The binder covers a largely helical surface of Replication factor A protein 3 from Agaricomycetidae, where hydrophobic side chains lie among charged ones, bordered by strands and loops. All structures and outcomes here are computed, not measured.

Target sequence: MVEISSPRVNSARLAAFVGRTVRVPCKVLKFQGSSAIVEACDGGNIEVRLSPSNELTATYVEIIGQVLGDATIKFLGAVSLDSDKELDMKLVNDVVELTFDPRFKKMFPQ

Starting minibinder: QDKIEEFLSSDFYEFLVENEEDFKESLKIYISEEEADSKLKGLKDIAKKIKPPKMFSKLKKKGNKSIIKVIAYLLFFQ

The two are predicted to dock like this:
Amino acid sequence: MVEISSPRVNSARLAAFVGRTVRVPCKVLKFQGSSAIVEACDGGNIEVRLSPSNELTATYVEIIGQVLGDATIKFLGAVSLDSDKELDMKLVNDVVELTFDPRFKKMFPQ
Amino acid sequence: QDKIEEFLSSDFYEFLVENEEDFKESLKIYISEEEADSKLKGLKDIAKKIKPPKMFSKLKKKGNKSIIKVIAYLLFFQ
Repeated sequence: MVEISSPRVNSARLAAFVGRTVRVPCKVLKFQGSSAIVEACDGGNIEVRLSPSNELTATYVEIIGQVLGDATIKFLGAVSLDSDKELDMKLVNDVVELTFDPRFKKMFPQ
Repeated sequence: QDKIEEFLSSDFYEFLVENEEDFKESLKIYISEEEADSKLKGLKDIAKKIKPPKMFSKLKKKGNKSIIKVIAYLLFFQ
């Protein structure tokens, strides 16, 4: 199967994509050593392994990364999801889950 | 027959309709208005026909512009 884009996942789905590049909408919680701890839109924590040159300055981000384990990803990039207001992460999670619903998969480009 | 009519609309469909202009404005950051109209129509058509999924129950009808911008990005750009 030809993959056109990276799938969006929450923490619960991460283990199914070990070795794959995914997109994770999340909230940055804190930094621990060379890692960031983020809260995915379903509430689960994920360790994002950074390199020294990587920075996460926005609170709400979409992390692009390679899945290393069921709660760990290797940072490849980020898209800021910042807004003036706190994001409704339950709604964001509903969107993520929608993209895995077979009734909606054909509707999304790419 | 009345019960069937109650199942023809979903909270997600109503959310898309109520916020359609904000969705269009968010999409036009990335694509043409014609392309944005086409993508929204396709999503609305499917959402109108599908029995409401539990994942979107209790949505507020009107979303704020910040969440609409994020949702538009997540729905249409991968």

Each design makes several swaps in the reference, the best binder so far.

## Design 1

Is the I4Y, K58R, G63A variant predicted to bind less well than the start? No, better, and it becomes the reference. Binder Arg58 grazes target Lys90 and Asp94, whereas the lysine had no lasting contact; positions 4 and 63 still have none. Elsewhere, binder Ser66 gains a hydrogen bond to target Asp84. No swap can be credited alone.

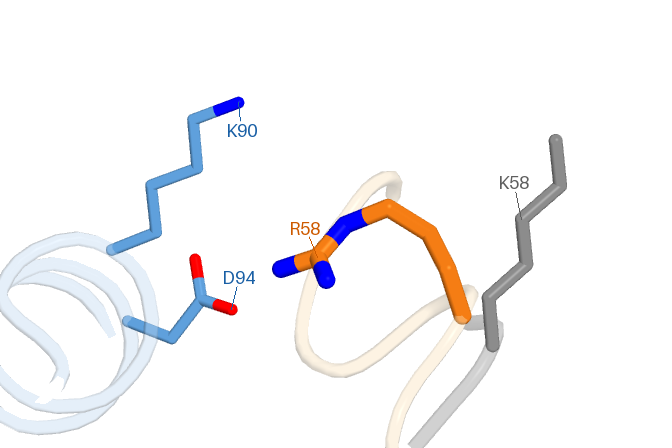
K58R beside target Lys90 and Asp94, with the old side chain gray, the new orange and target residues blue. Each close-up shows one of several predicted models, with close polar atoms joined by dashes; the description keeps to bonds found in a majority of the models.

## Design 2

Where do K39H, L59I, N64S and L75M belong: stronger, weaker or unchanged? Weaker, by prediction, so the reference stays. Binder Ile59 loses leucine's contact with target Leu91, while the other swaps keep their partners. Shape may matter here as well as hydrophobicity.

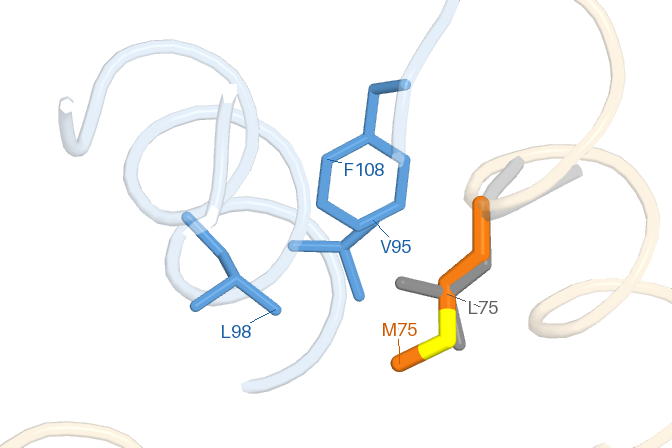
L75M beside target Val95, Leu98 and Phe108.

## Design 3

Do L43M, L59K and F76L give the target a stronger partner? No, a far weaker one is predicted. The binder sits differently, and these positions lose touch with target Leu91, Phe104 and Met107. Placing a charge against hydrophobic Leu91 may contribute.

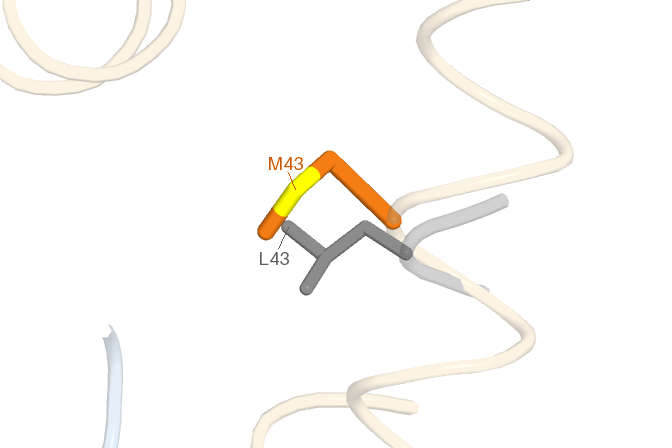
L43M, with the old binder laid onto the new pose and no target residue near enough to draw.

## Design 4

Is predicted binding worse or better with L43T, P52V, K54Q and L59N? Far worse, and the binder cannot be placed reliably. Its Leu43 lay against target Phe104 and Met107, and its Leu59 against Leu91; polar replacements plausibly suit neither patch.

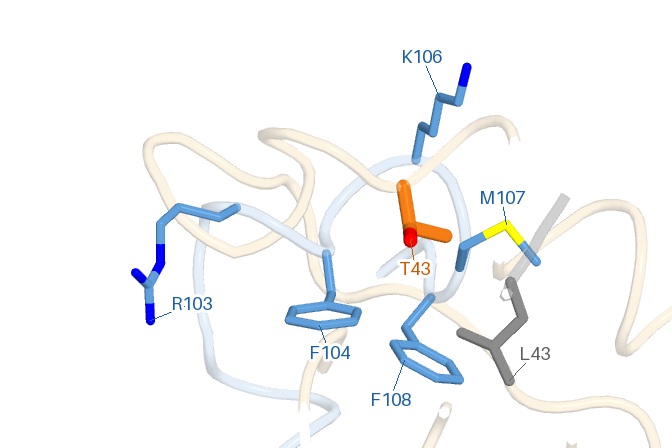
L43T laid onto the earlier pose, near target Phe104, Met107 and Phe108.

## Design 5

Do F15Q, A47S, P53M and I67H damage binding? They do; predicted binding suffers greatly. Binder His67 gains a hydrogen bond to the backbone of target Asp88, and binder Met53 meets Arg103. However, binder Phe56 loses its packing and backbone hydrogen bond with target Asp94. New contacts need not mean a net gain.

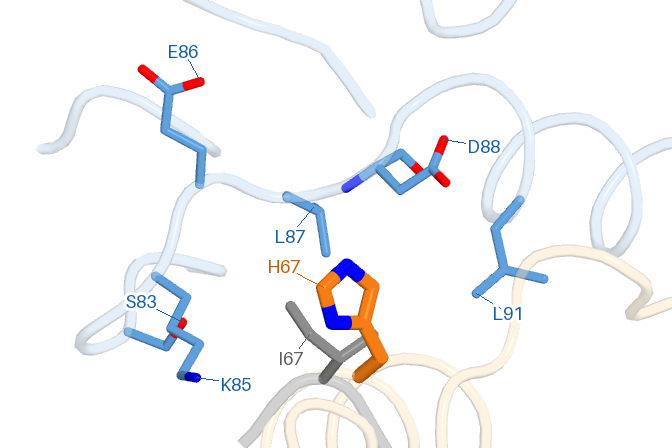
I67H beside target Leu87, Asp88 and Leu91.

## Design 6

Is the A47S, I50V, K54R, L75V variant expected to bind less well? Yes, less well. Binder Val50 keeps target Arg103 but, unlike isoleucine, misses Phe104, while binder Phe56 loses target Val95 and its backbone hydrogen bond to Asp94. The smaller side chains may loosen the fit in this combination.

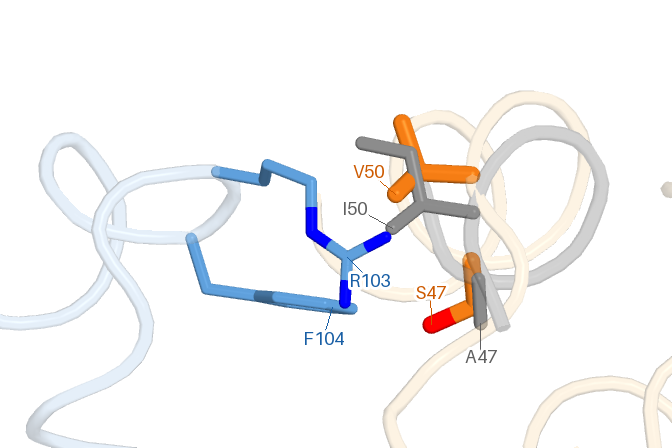
I50V and A47S beside target Arg103 and Phe104.

## Design 7

How would you sort F12Y, R58L and F77D: stronger, weaker or unchanged? Much weaker, in the prediction. Binder positions 12 and 77 keep their partners, while Leu58 meets target Lys90 but leaves Asp94. Nearby, binder Met55 and Phe56 lose target Leu98 and Leu91 respectively, suggesting that their helix sits less snugly.

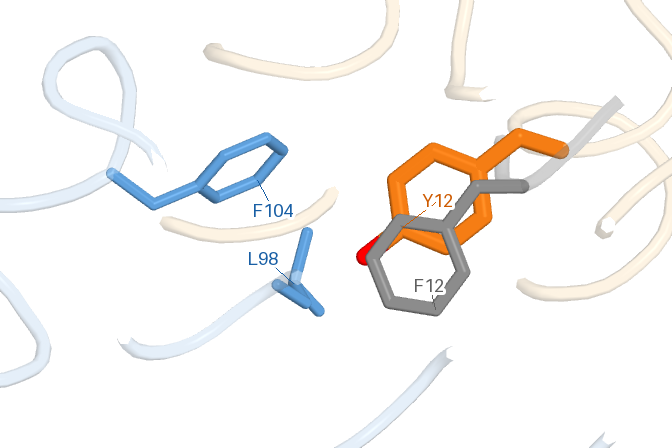
F12Y beside target Leu98 and Phe104.

## Design 8

Could F15M, L43F, I50V and L74F make a stronger partner? No, a much weaker predicted one, with no dependable placement. Binder Leu43 rested against target Phe104 and Met107, and binder Leu74 against Arg8 and Val92. Rigid rings may crowd these sites, though no contacts confirm it.

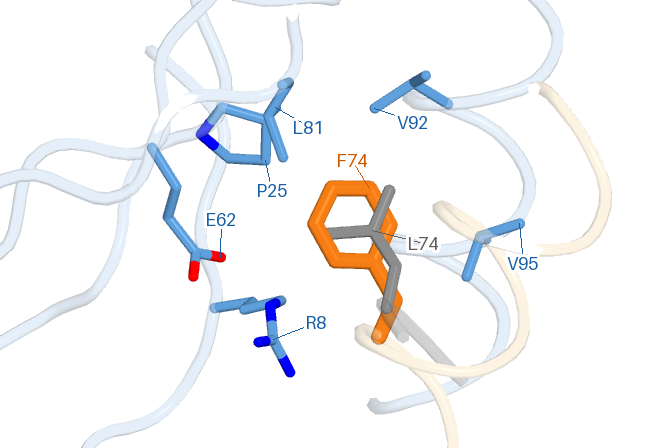
L74F with target Arg8, Pro25 and Val92.

## Design 9

Is modelled binding worse or better with F15Y, L43V, S66E and L75V? Far worse, and the binder's position is uncertain. Its Ser66 hydrogen-bonded to target Asp84, which glutamate might repel, and both valines shorten side chains that met hydrophobic surface.

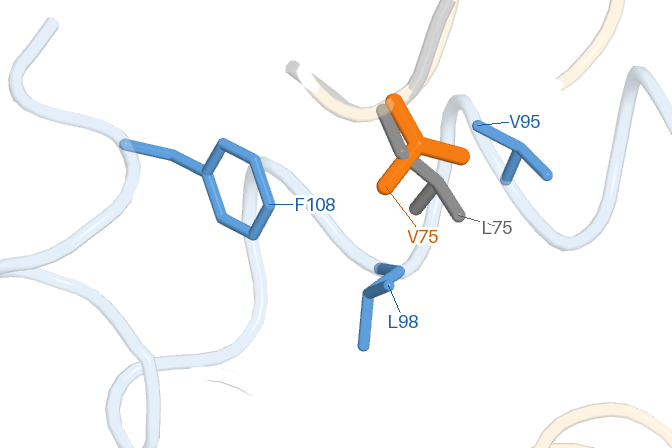
L75V with target Val95, Leu98 and Phe108.

## Design 10

Do G42A, I67Q, F77I and Q78N harm binding? They don't; predicted binding improves, and this becomes the reference. Binder Ala42 settles against target Met107, which glycine only skimmed. Binder Gln67 hydrogen-bonds to the backbone of target Glu86 and Asp88, as isoleucine's side chain cannot, and binder Asn78 bonds to Arg8 as well as Ser5. Any of these may help.

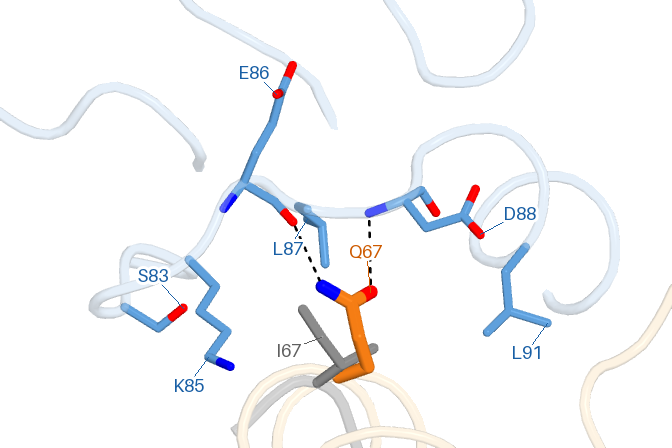
I67Q beside target Glu86, Leu87 and Asp88.

## Design 11

Is the D22L, I50V, P52A, N64H variant predicted to bind less well? No, better, and all four swaps enter the reference. In a binder loop, Ala52 reaches target Phe104, where proline had no lasting contact in the preceding reference. Binder Ala47 also settles against Phe104, and binder Leu8 against Arg103. This time Val50 keeps both target residues, so its effect seems to depend on its neighbours.

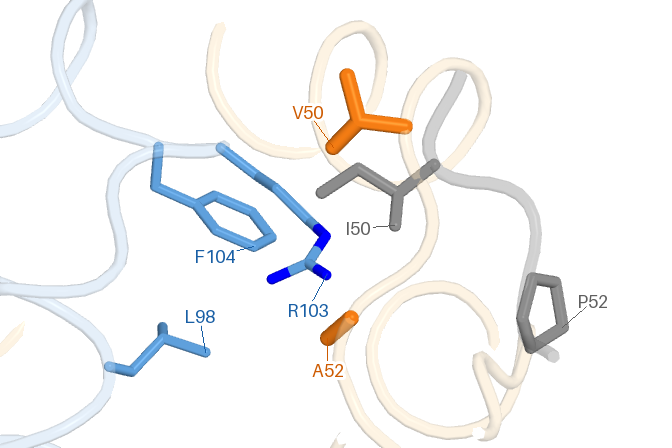
I50V and P52A near target Leu98, Arg103 and Phe104, with the old binder laid onto the new pose.

## Design 12

Which bin takes L8A, I71M and I77L: stronger, weaker or unchanged? Far weaker, as modelled. Binder Met71 adds target Leu91, but the short Ala8 loses target Arg103, and binder Ala47 and Ala52 leave Phe104. Those losses may outweigh the gains.

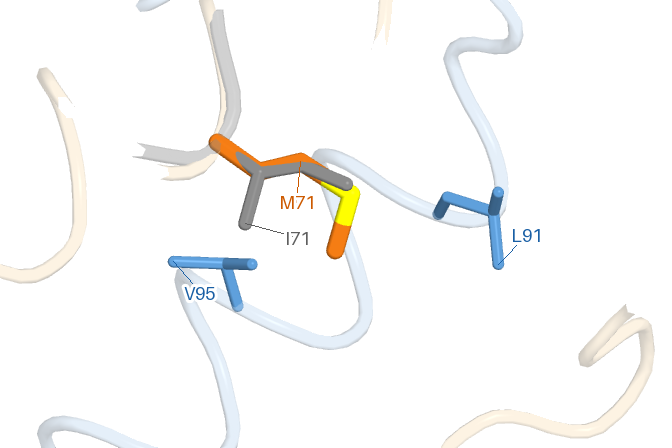
I71M beside target Leu91 and Val95.

## Design 13

Do L43M, V50W and L74E offer the target a stronger partner? No, a weaker one is expected. Binder Met43 keeps leucine's partners, and Trp50 adds a hydrogen bond to target Asp101. Binder Glu74 forms a salt bridge with target Arg8, but loses Val92 and approaches the negative Glu62. Repulsion and lost hydrophobic contact may cost more than the bridge returns.

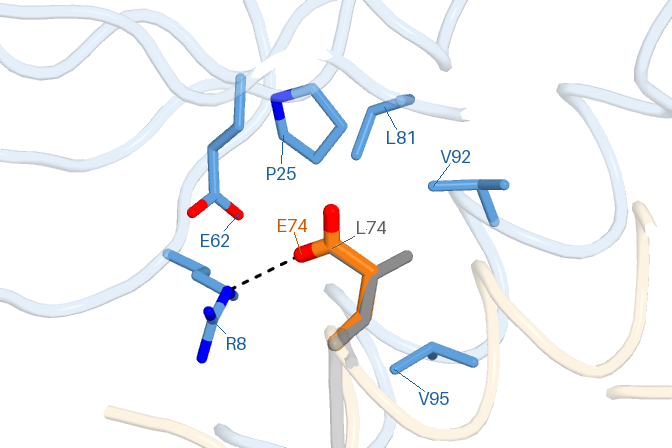
L74E beside target Arg8, Glu62 and Val92.

## Design 14

Is computed binding worse or better with L43V, S66G, Y73W and I77L? Much worse. Binder Trp73 still hydrogen-bonds to target Glu62 but loses tyrosine's bond to Arg23 and contact with Leu81. A likely factor is that tyrosine's hydroxyl both donates and accepts hydrogen bonds, while tryptophan's nitrogen only donates. Binder Val43 also loses target Phe108.

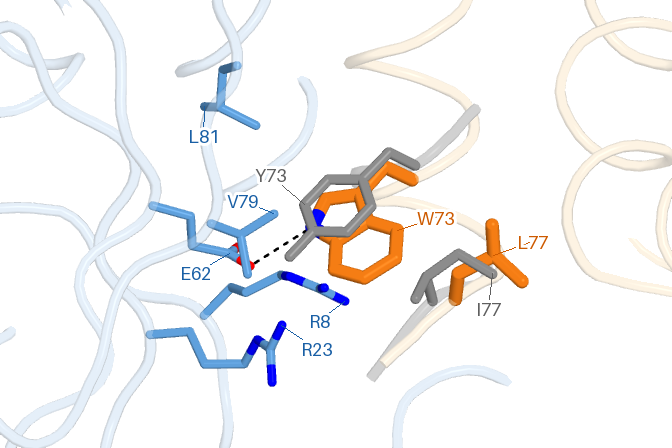
Y73W and I77L beside target Arg8, Arg23, Glu62 and Leu81.

## Design 15

Do E5L, F56Y, A63M and L75A damage binding? They do, severely, in the prediction. Binder Tyr56 loses phenylalanine's contacts with target Asp94, Glu97 and Leu98, perhaps because its hydroxyl fits poorly. Binder Ala75 only brushes target Val95, where leucine rested.

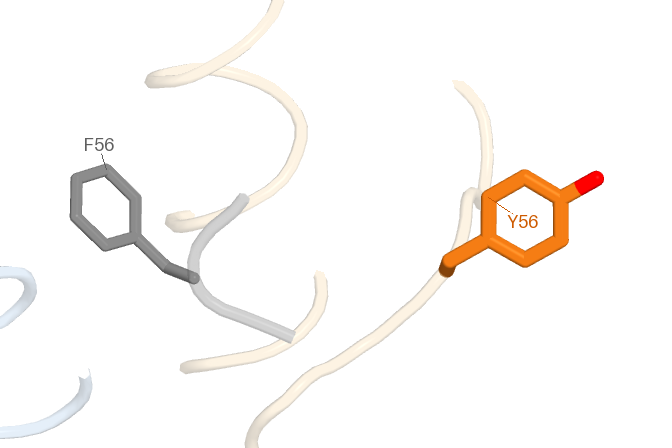
F56Y, with the old binder laid onto the new pose and no target residue close enough to show.

## Design 16

Is the A47E, K69H, L75I, F76L variant predicted to bind less well? Yes, far less well. Binder positions 43, 47 and 50 all lose their packing with target Phe104, and binder Leu76 misses Met107. Glutamate's charge beside the Phe104 ring is a plausible cause, though it is not isolated.

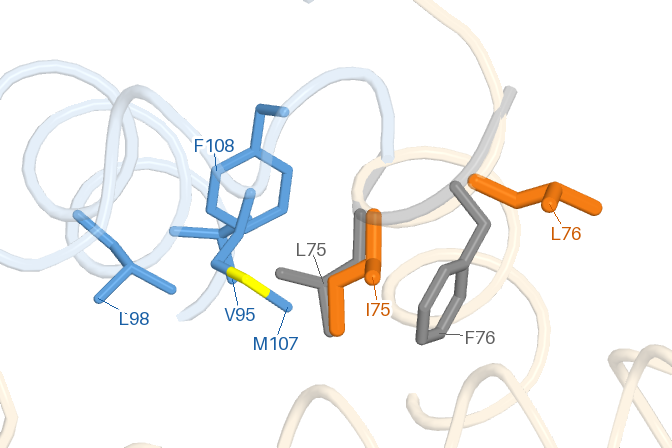
L75I and F76L beside target Val95, Met107 and Phe108.

## What the target wants

Design 11 is the best overall, carrying the swaps of designs 1, 10 and 11, and is predicted to bind far better than the start.

Final sequence: QDKYEEFLSSDFYEFLVENEELFKESLKIYISEEEADSKLKALKDIAKKVKAPKMFSRLKKKAHKSQIKVIAYLLFIN

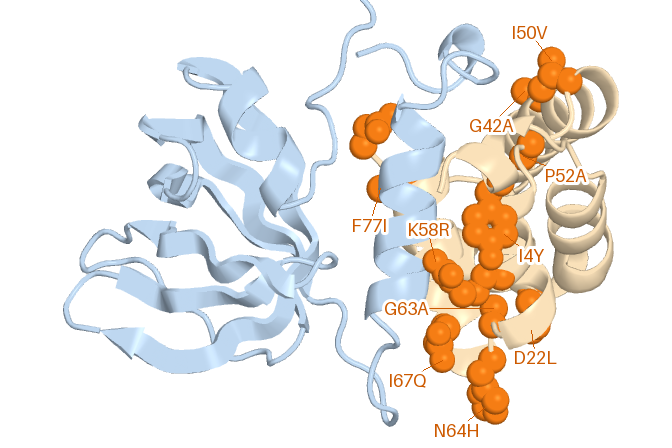
The final complex, target pale blue and binder pale orange, with side chains that differ from the start as orange spheres.

The predictions favor close hydrophobic cover of target Phe104 and Met107, with binder Phe12, Leu43, Ile46 and Val50 supported by alanines at 42, 47 and 52. Along the target helix bearing Leu91, Val95 and Leu98, they favor binder Phe56, Leu59, Ile71 and Leu75, with Arg58 pairing with target Asp94.

At the polar borders, they favor binder Tyr73 bonding to target Arg23 and Glu62, an uncharged Leu74 beside target Arg8, and amides at binder positions 67 and 78.

Because the swaps come in groups, the cautions are inferences. The predictions disfavor designs that replace binder Leu43, Leu59 or Leu75, put charge at 47 or 74, or enlarge the rings at 56 and 73, even when new contacts appear elsewhere.